Mutations in a minibinder against a phage integrase SAM-like domain

The site on this target, a phage integrase SAM-like domain-containing protein from Niallia, mixes lysines and arginines with neutral polar groups and exposed hydrophobic side chains. A binder must cover this varied surface while compensating for the water it displaces. Everything said here about structures and binding comes from computational prediction, not measurement.

Target sequence: MVPRLSKSETSKVSFELFVENVVLPHFKRGLKKGTYQQKKGHCRHIKRYFKGKTFQEIEQKDIADFRSYLKDLKNSHGEPLSSMFLNLVLSTLGQIYDLACEHDVVKENIAQISRGCGK

Starting binder, 93 residues: PSREKVEEAGERFFEEAFEEIEKRLEEAEKKGGSKEEKAEIEELEKELAQLSLNYELFNRAVARGNVSLARQKVADAARDREALERFERALAQ

The binder meets the site with helices 1 and 2. Each trial mutates the best design so far and is compared with it. All mutations are in the binder.

1. With E15R, F18G and A49K, predicted binding drops sharply. Originally, E15 and F18 in helix 1 lie against target K33, Q37 and Q38, and A49 in helix 2 against F85. The variant sits differently, its new residues only grazing target M1, V2 and L17. Lost aromatic packing and added positive charge may both contribute.

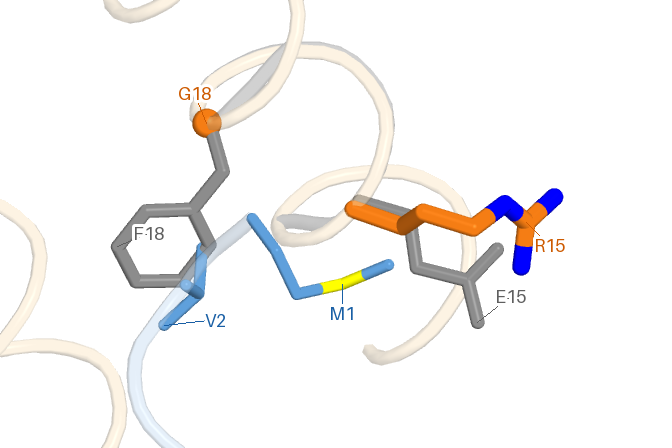
E15R and F18G near target M1 and V2, with the old binder overlaid on the new pose, old side chains gray, new ones orange and target residues blue. Dashes in these pictures mark polar contacts in a single prediction; the description keeps to bonds found in a majority of the models.

2. After L25A, A49R and N59H, the predicted affinity is much lower. L25 packs on target R44, A49 rests on F85, and N59 hydrogen-bonds to K32. The variant has no reliable placement, and the mutations cannot be judged separately.

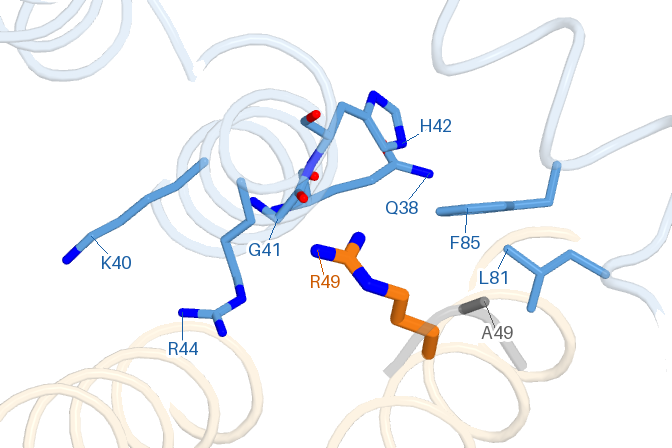
A49R overlaid on the earlier pose, near target H42, R44 and F85.

3. The E19Q, E42M and R60Y variant is predicted to bind more weakly than the best design so far. Neutral Q19 gives up the salt bridge to target K33 and merely brushes Q37, while Y60 loses the packing of R60 on M84. Position 42 makes no lasting contact either way. New contacts from binder L53 to target F85 and E56 to Q38 apparently do not compensate.

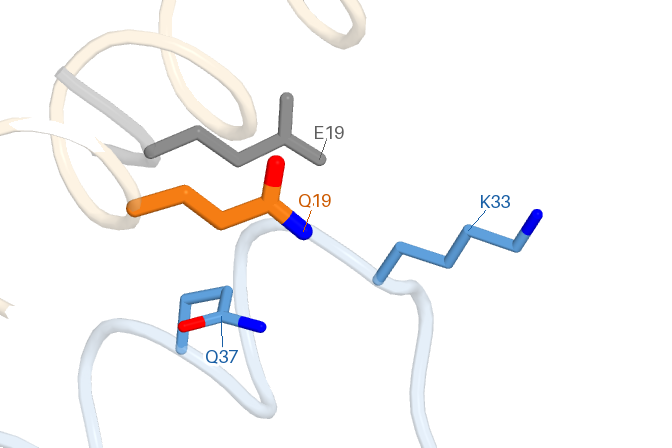
E19Q with target K33 and Q37.

4. In silico, E22D improves affinity. In helix 1, E22 only skims target Q37 and K40, whereas D22 forms a salt bridge with K40. The shorter side chain probably holds the same charge in a better place. E22D is carried forward.

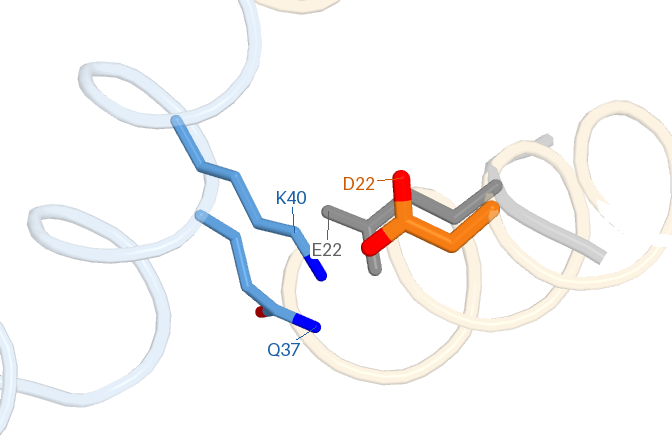
E22D with target Q37 and K40.

5. With E19D, I41V and E56D, predicted binding stays about level. D19 stops packing on target K33 but retains the salt bridge and adds a hydrogen bond to Q37. D56 keeps target L88 and loses M84, and position 41 remains at the fringe of R44. These conservative mutations are tolerated together but not adopted.

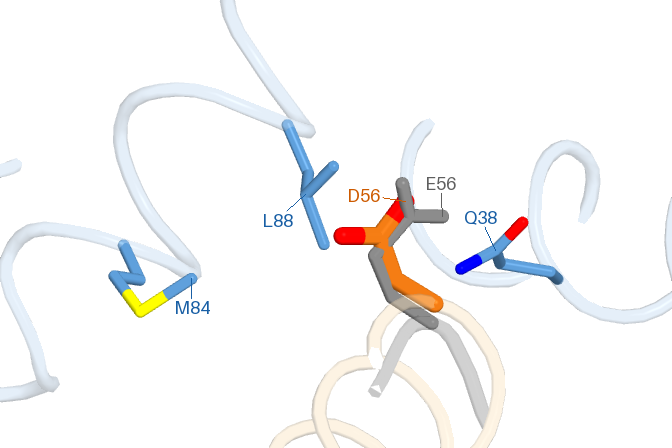
E56D with target Q38, M84 and L88.

6. After E19Y, the computed affinity is far lower. E19 packs on target K33 and pairs with its charge, while tyrosine finds no stable contact. Together with trials 3 and 5, this suggests that position 19 needs a carboxylate.

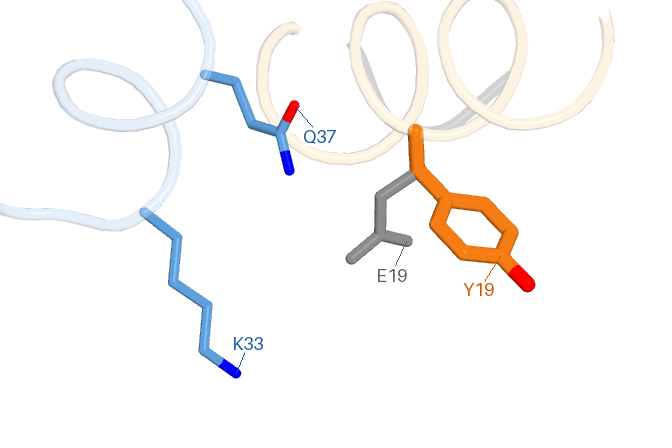
E19Y with target K33 and Q37.

7. The Y55Q variant is expected to bind far more weakly. In helix 2, Y55 packs on target G34 and Q38 and hydrogen-bonds to the T35 backbone. With glutamine, no dependable pose emerges. Glutamine can form hydrogen bonds, but probably cannot replace the ring's reach and flat surface.

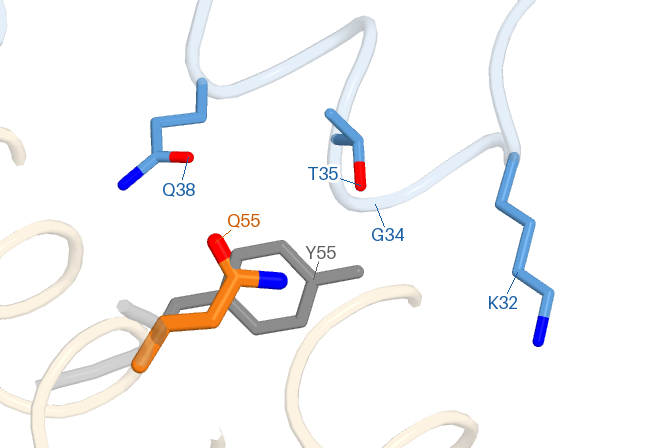
Y55Q with target G34, T35 and Q38.

8. With E43Y, A49F and Y55P, modelled affinity declines steeply. The mutations replace a hydrogen-bond partner of target S76, enlarge the residue facing F85, and remove the ring beside G34 and Q38. Proline may also distort helix 2. The resulting placement is too uncertain to interpret.

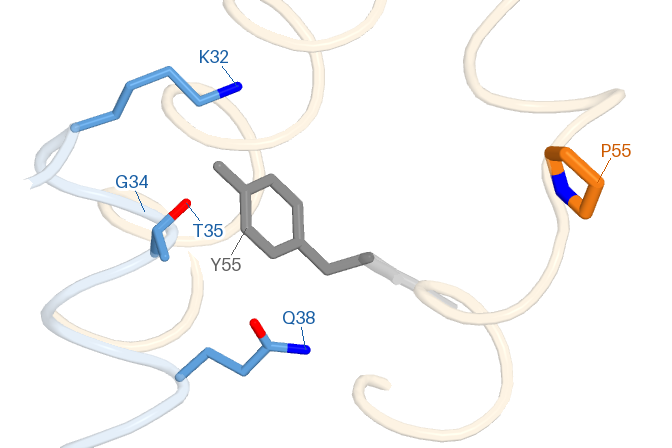
Y55P overlaid on the earlier pose, near target G34, T35 and Q38.

9. With E15Q, E45D and A49G, predicted binding falls a long way. Q15 still packs on target K33, and D45 preserves the salt bridges to R44 and R48, though not the packing on R44. G49, lacking alanine's methyl group, scarcely reaches F85. Binder E19 also loses target K33, and binder K46 loses N75. Glycine may loosen helix 2, but its effect is not isolated.

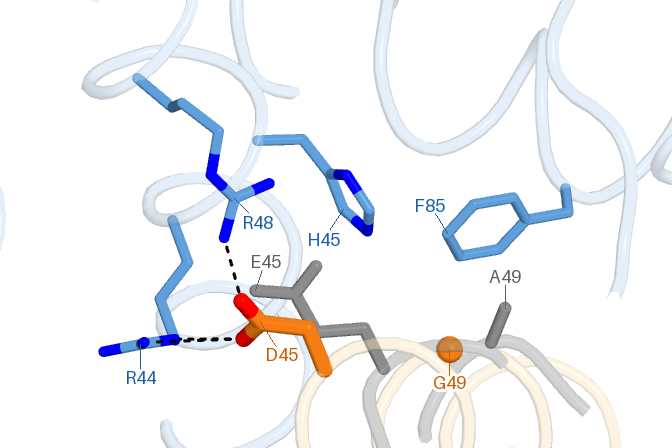
E45D and A49G with target R44, R48 and F85.

10. After S52H, the predicted affinity is much lower. In helix 2, S52 hydrogen-bonds to target Q38 and H42 and packs on F85. The variant settles into no convincing pose, plausibly because an imidazole ring is too large for this space.

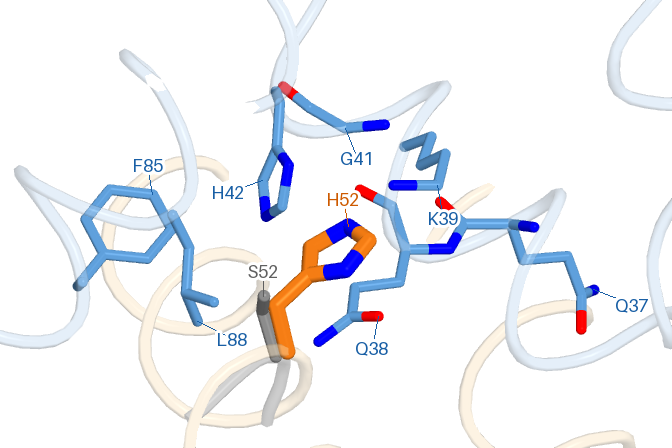
S52H overlaid on the earlier pose, near target Q38, H42 and F85.

11. The E11D variant is predicted to bind about as strongly as the best design so far. Aspartate at this helix 1 position keeps the salt bridge to target K32, but loses the packing on it and the hydrogen bond to the G34 backbone. Charge seems to matter more than reach. E11 is retained.

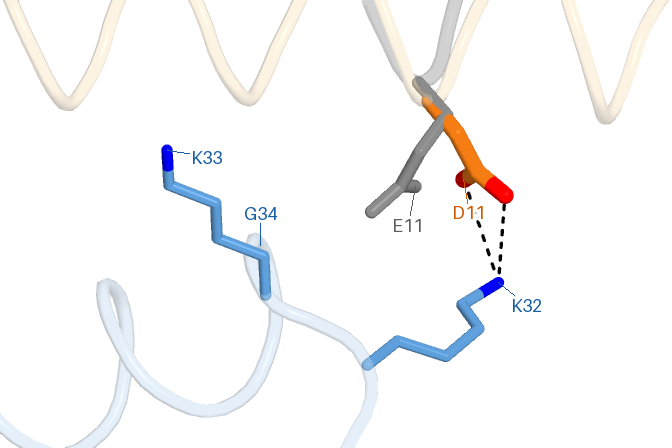
E11D with target K32 and G34.

12. In silico, E45K lowers affinity greatly. In helix 2, E45 forms salt bridges with target R44 and R48. Lysine makes no lasting contact and the binder changes pose, consistent with repulsion from the arginines.

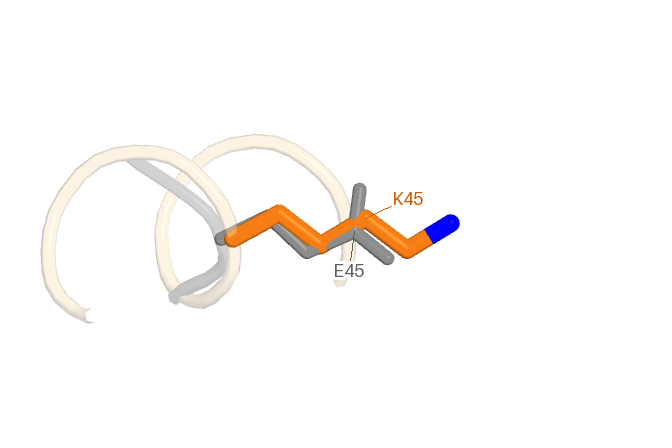
E45K with the old binder overlaid on the new pose, where no target residue is close enough to be drawn.

13. With E45D, K46E and L53V, all in helix 2, predicted binding rises. D45 maintains the salt bridges to target R44 and R48. Whereas K46 only packs on the target loop at N75, E46 also packs on S76 and hydrogen-bonds to its side chain and backbone. V53 touches F85 as well as M84, although binder R60 loses its packing on M84. The loop contacts and added negative charge could explain the gain, but no single mutation can be credited. All three are carried forward.

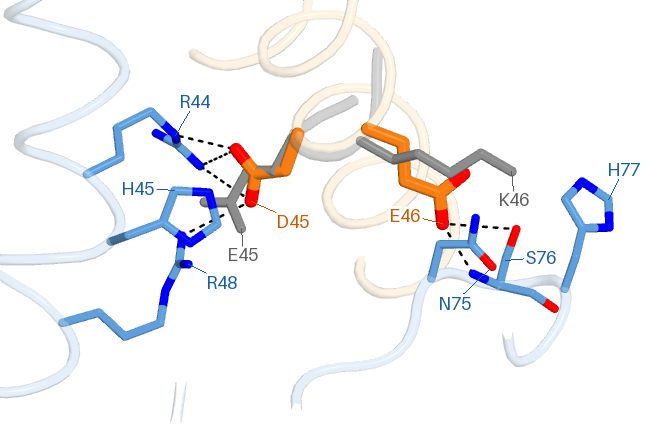
K46E and E45D with target R44, R48, N75 and S76.

14. After E11I, E15Y and R60F, the computed affinity is far lower. I11 only grazes target K32, losing the salt bridge and the hydrogen bond to G34. Y15 packs on Q37 as well as K33, but binder E19 trades its K33 salt bridge for a hydrogen bond to Q37. F60 loses a marginal contact with M84. Hydrophobic groups seem poor substitutes for charge pairing beside these lysines.

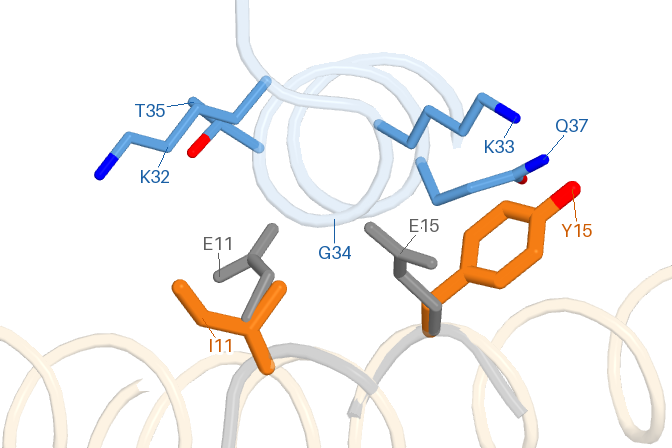
E15Y and E11I with target K32, K33 and Q37.

15. The L57I variant is expected to match the best design so far. Either isomer packs on target M84 from helix 2, and binder E56 now touches M84 too. This contact appears insensitive to branching, and L57 stays.

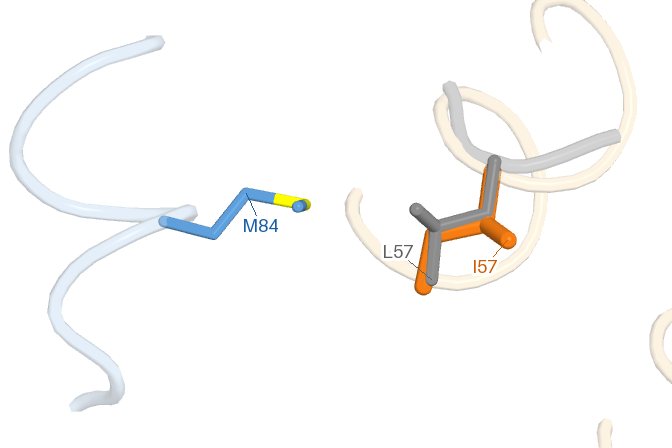
L57I with target M84.

16. With L25H, Y55T and L57I, modelled affinity declines sharply. H25 and I57 still pack on target R44 and M84, respectively, but T55 loses G34 and T35 and hardly reaches Q38. Binder D22 takes over the R44 salt bridge from D45, and E11 and S52 lose backbone-mediated hydrogen bonds. Since L57I alone is neutral and Y55Q alone is damaging, loss of the tyrosine is the likeliest cause.

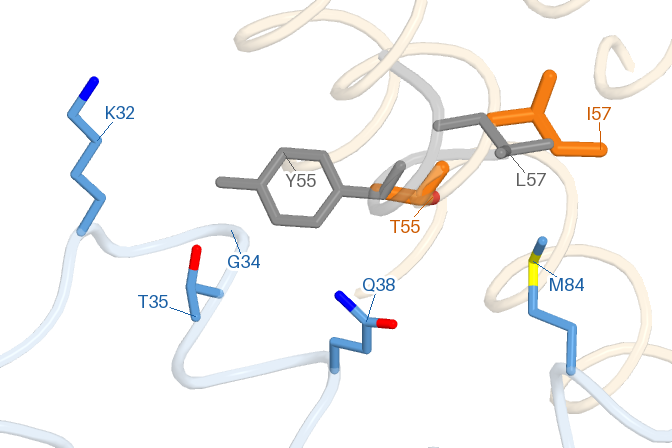
Y55T and L57I with target G34, T35, Q38 and M84.

17. With E15R, A49L and S52D, predicted binding goes down. R15 still packs on target K33, but binder E19 loses its salt bridge there, perhaps disturbed by the nearby positive charge. L49 reaches target L81 as well as F85. D52 keeps side-chain hydrogen bonds to Q38 and H42 but loses the backbone one to Q38. The individual effects remain unresolved.

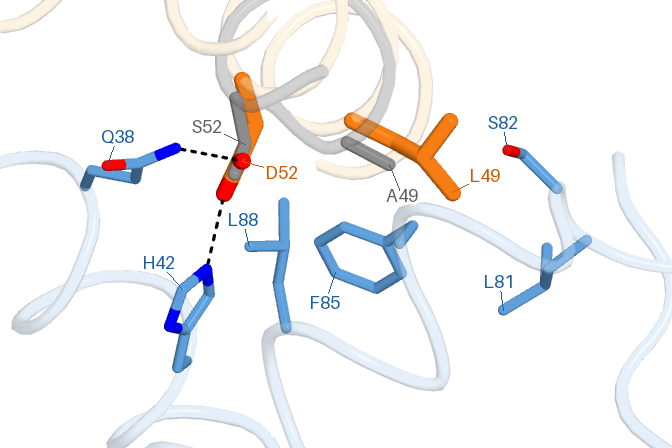
S52D and A49L with target Q38, H42, L81 and F85.

The best design overall comes from trial 13 and carries E22D, E45D, K46E and L53V. It is predicted to bind far better than the start, with a confidently modelled interface.

Final sequence: PSREKVEEAGERFFEEAFEEIDKRLEEAEKKGGSKEEKAEIEELDEELAQLSVNYELFNRAVARGNVSLARQKVADAARDREALERFERALAQ

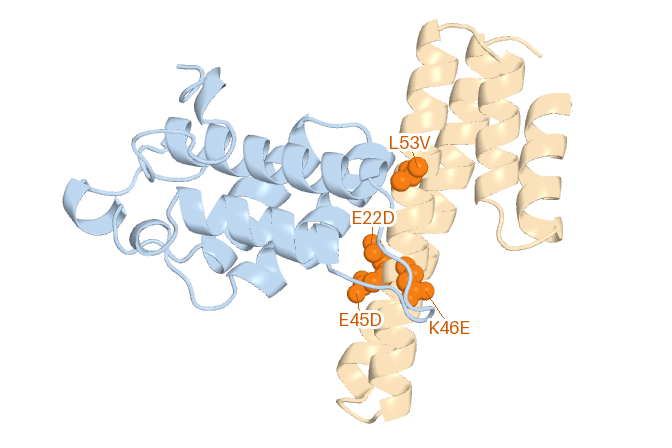
The final complex, with the target pale blue, the binder pale orange and side chains that differ from the start as orange spheres.

The predictions favor carboxylates facing the target's positive charges: binder position 11 at K32, 19 at K33, 22 at K40, and 45 at R44 and R48. Aspartate is preferred at 22, while either acid appears acceptable at the others. E29 also pairs with target R44, though it is never varied, and E46 suits the N75–S76 loop, though it is tested only in combination.

In helix 2, the models favor tyrosine at 55 against target G34, T35 and Q38, and serine at 52 between Q38, H42 and F85. Aliphatic residues at 53 and 57 cover the M84 and F85 patch. Alanine is the safest choice at 49, although its replacements always come with other mutations. The predictions argue against removing the acid at 19, reversing the charge at 45, crowding position 52 or giving up the ring at 55.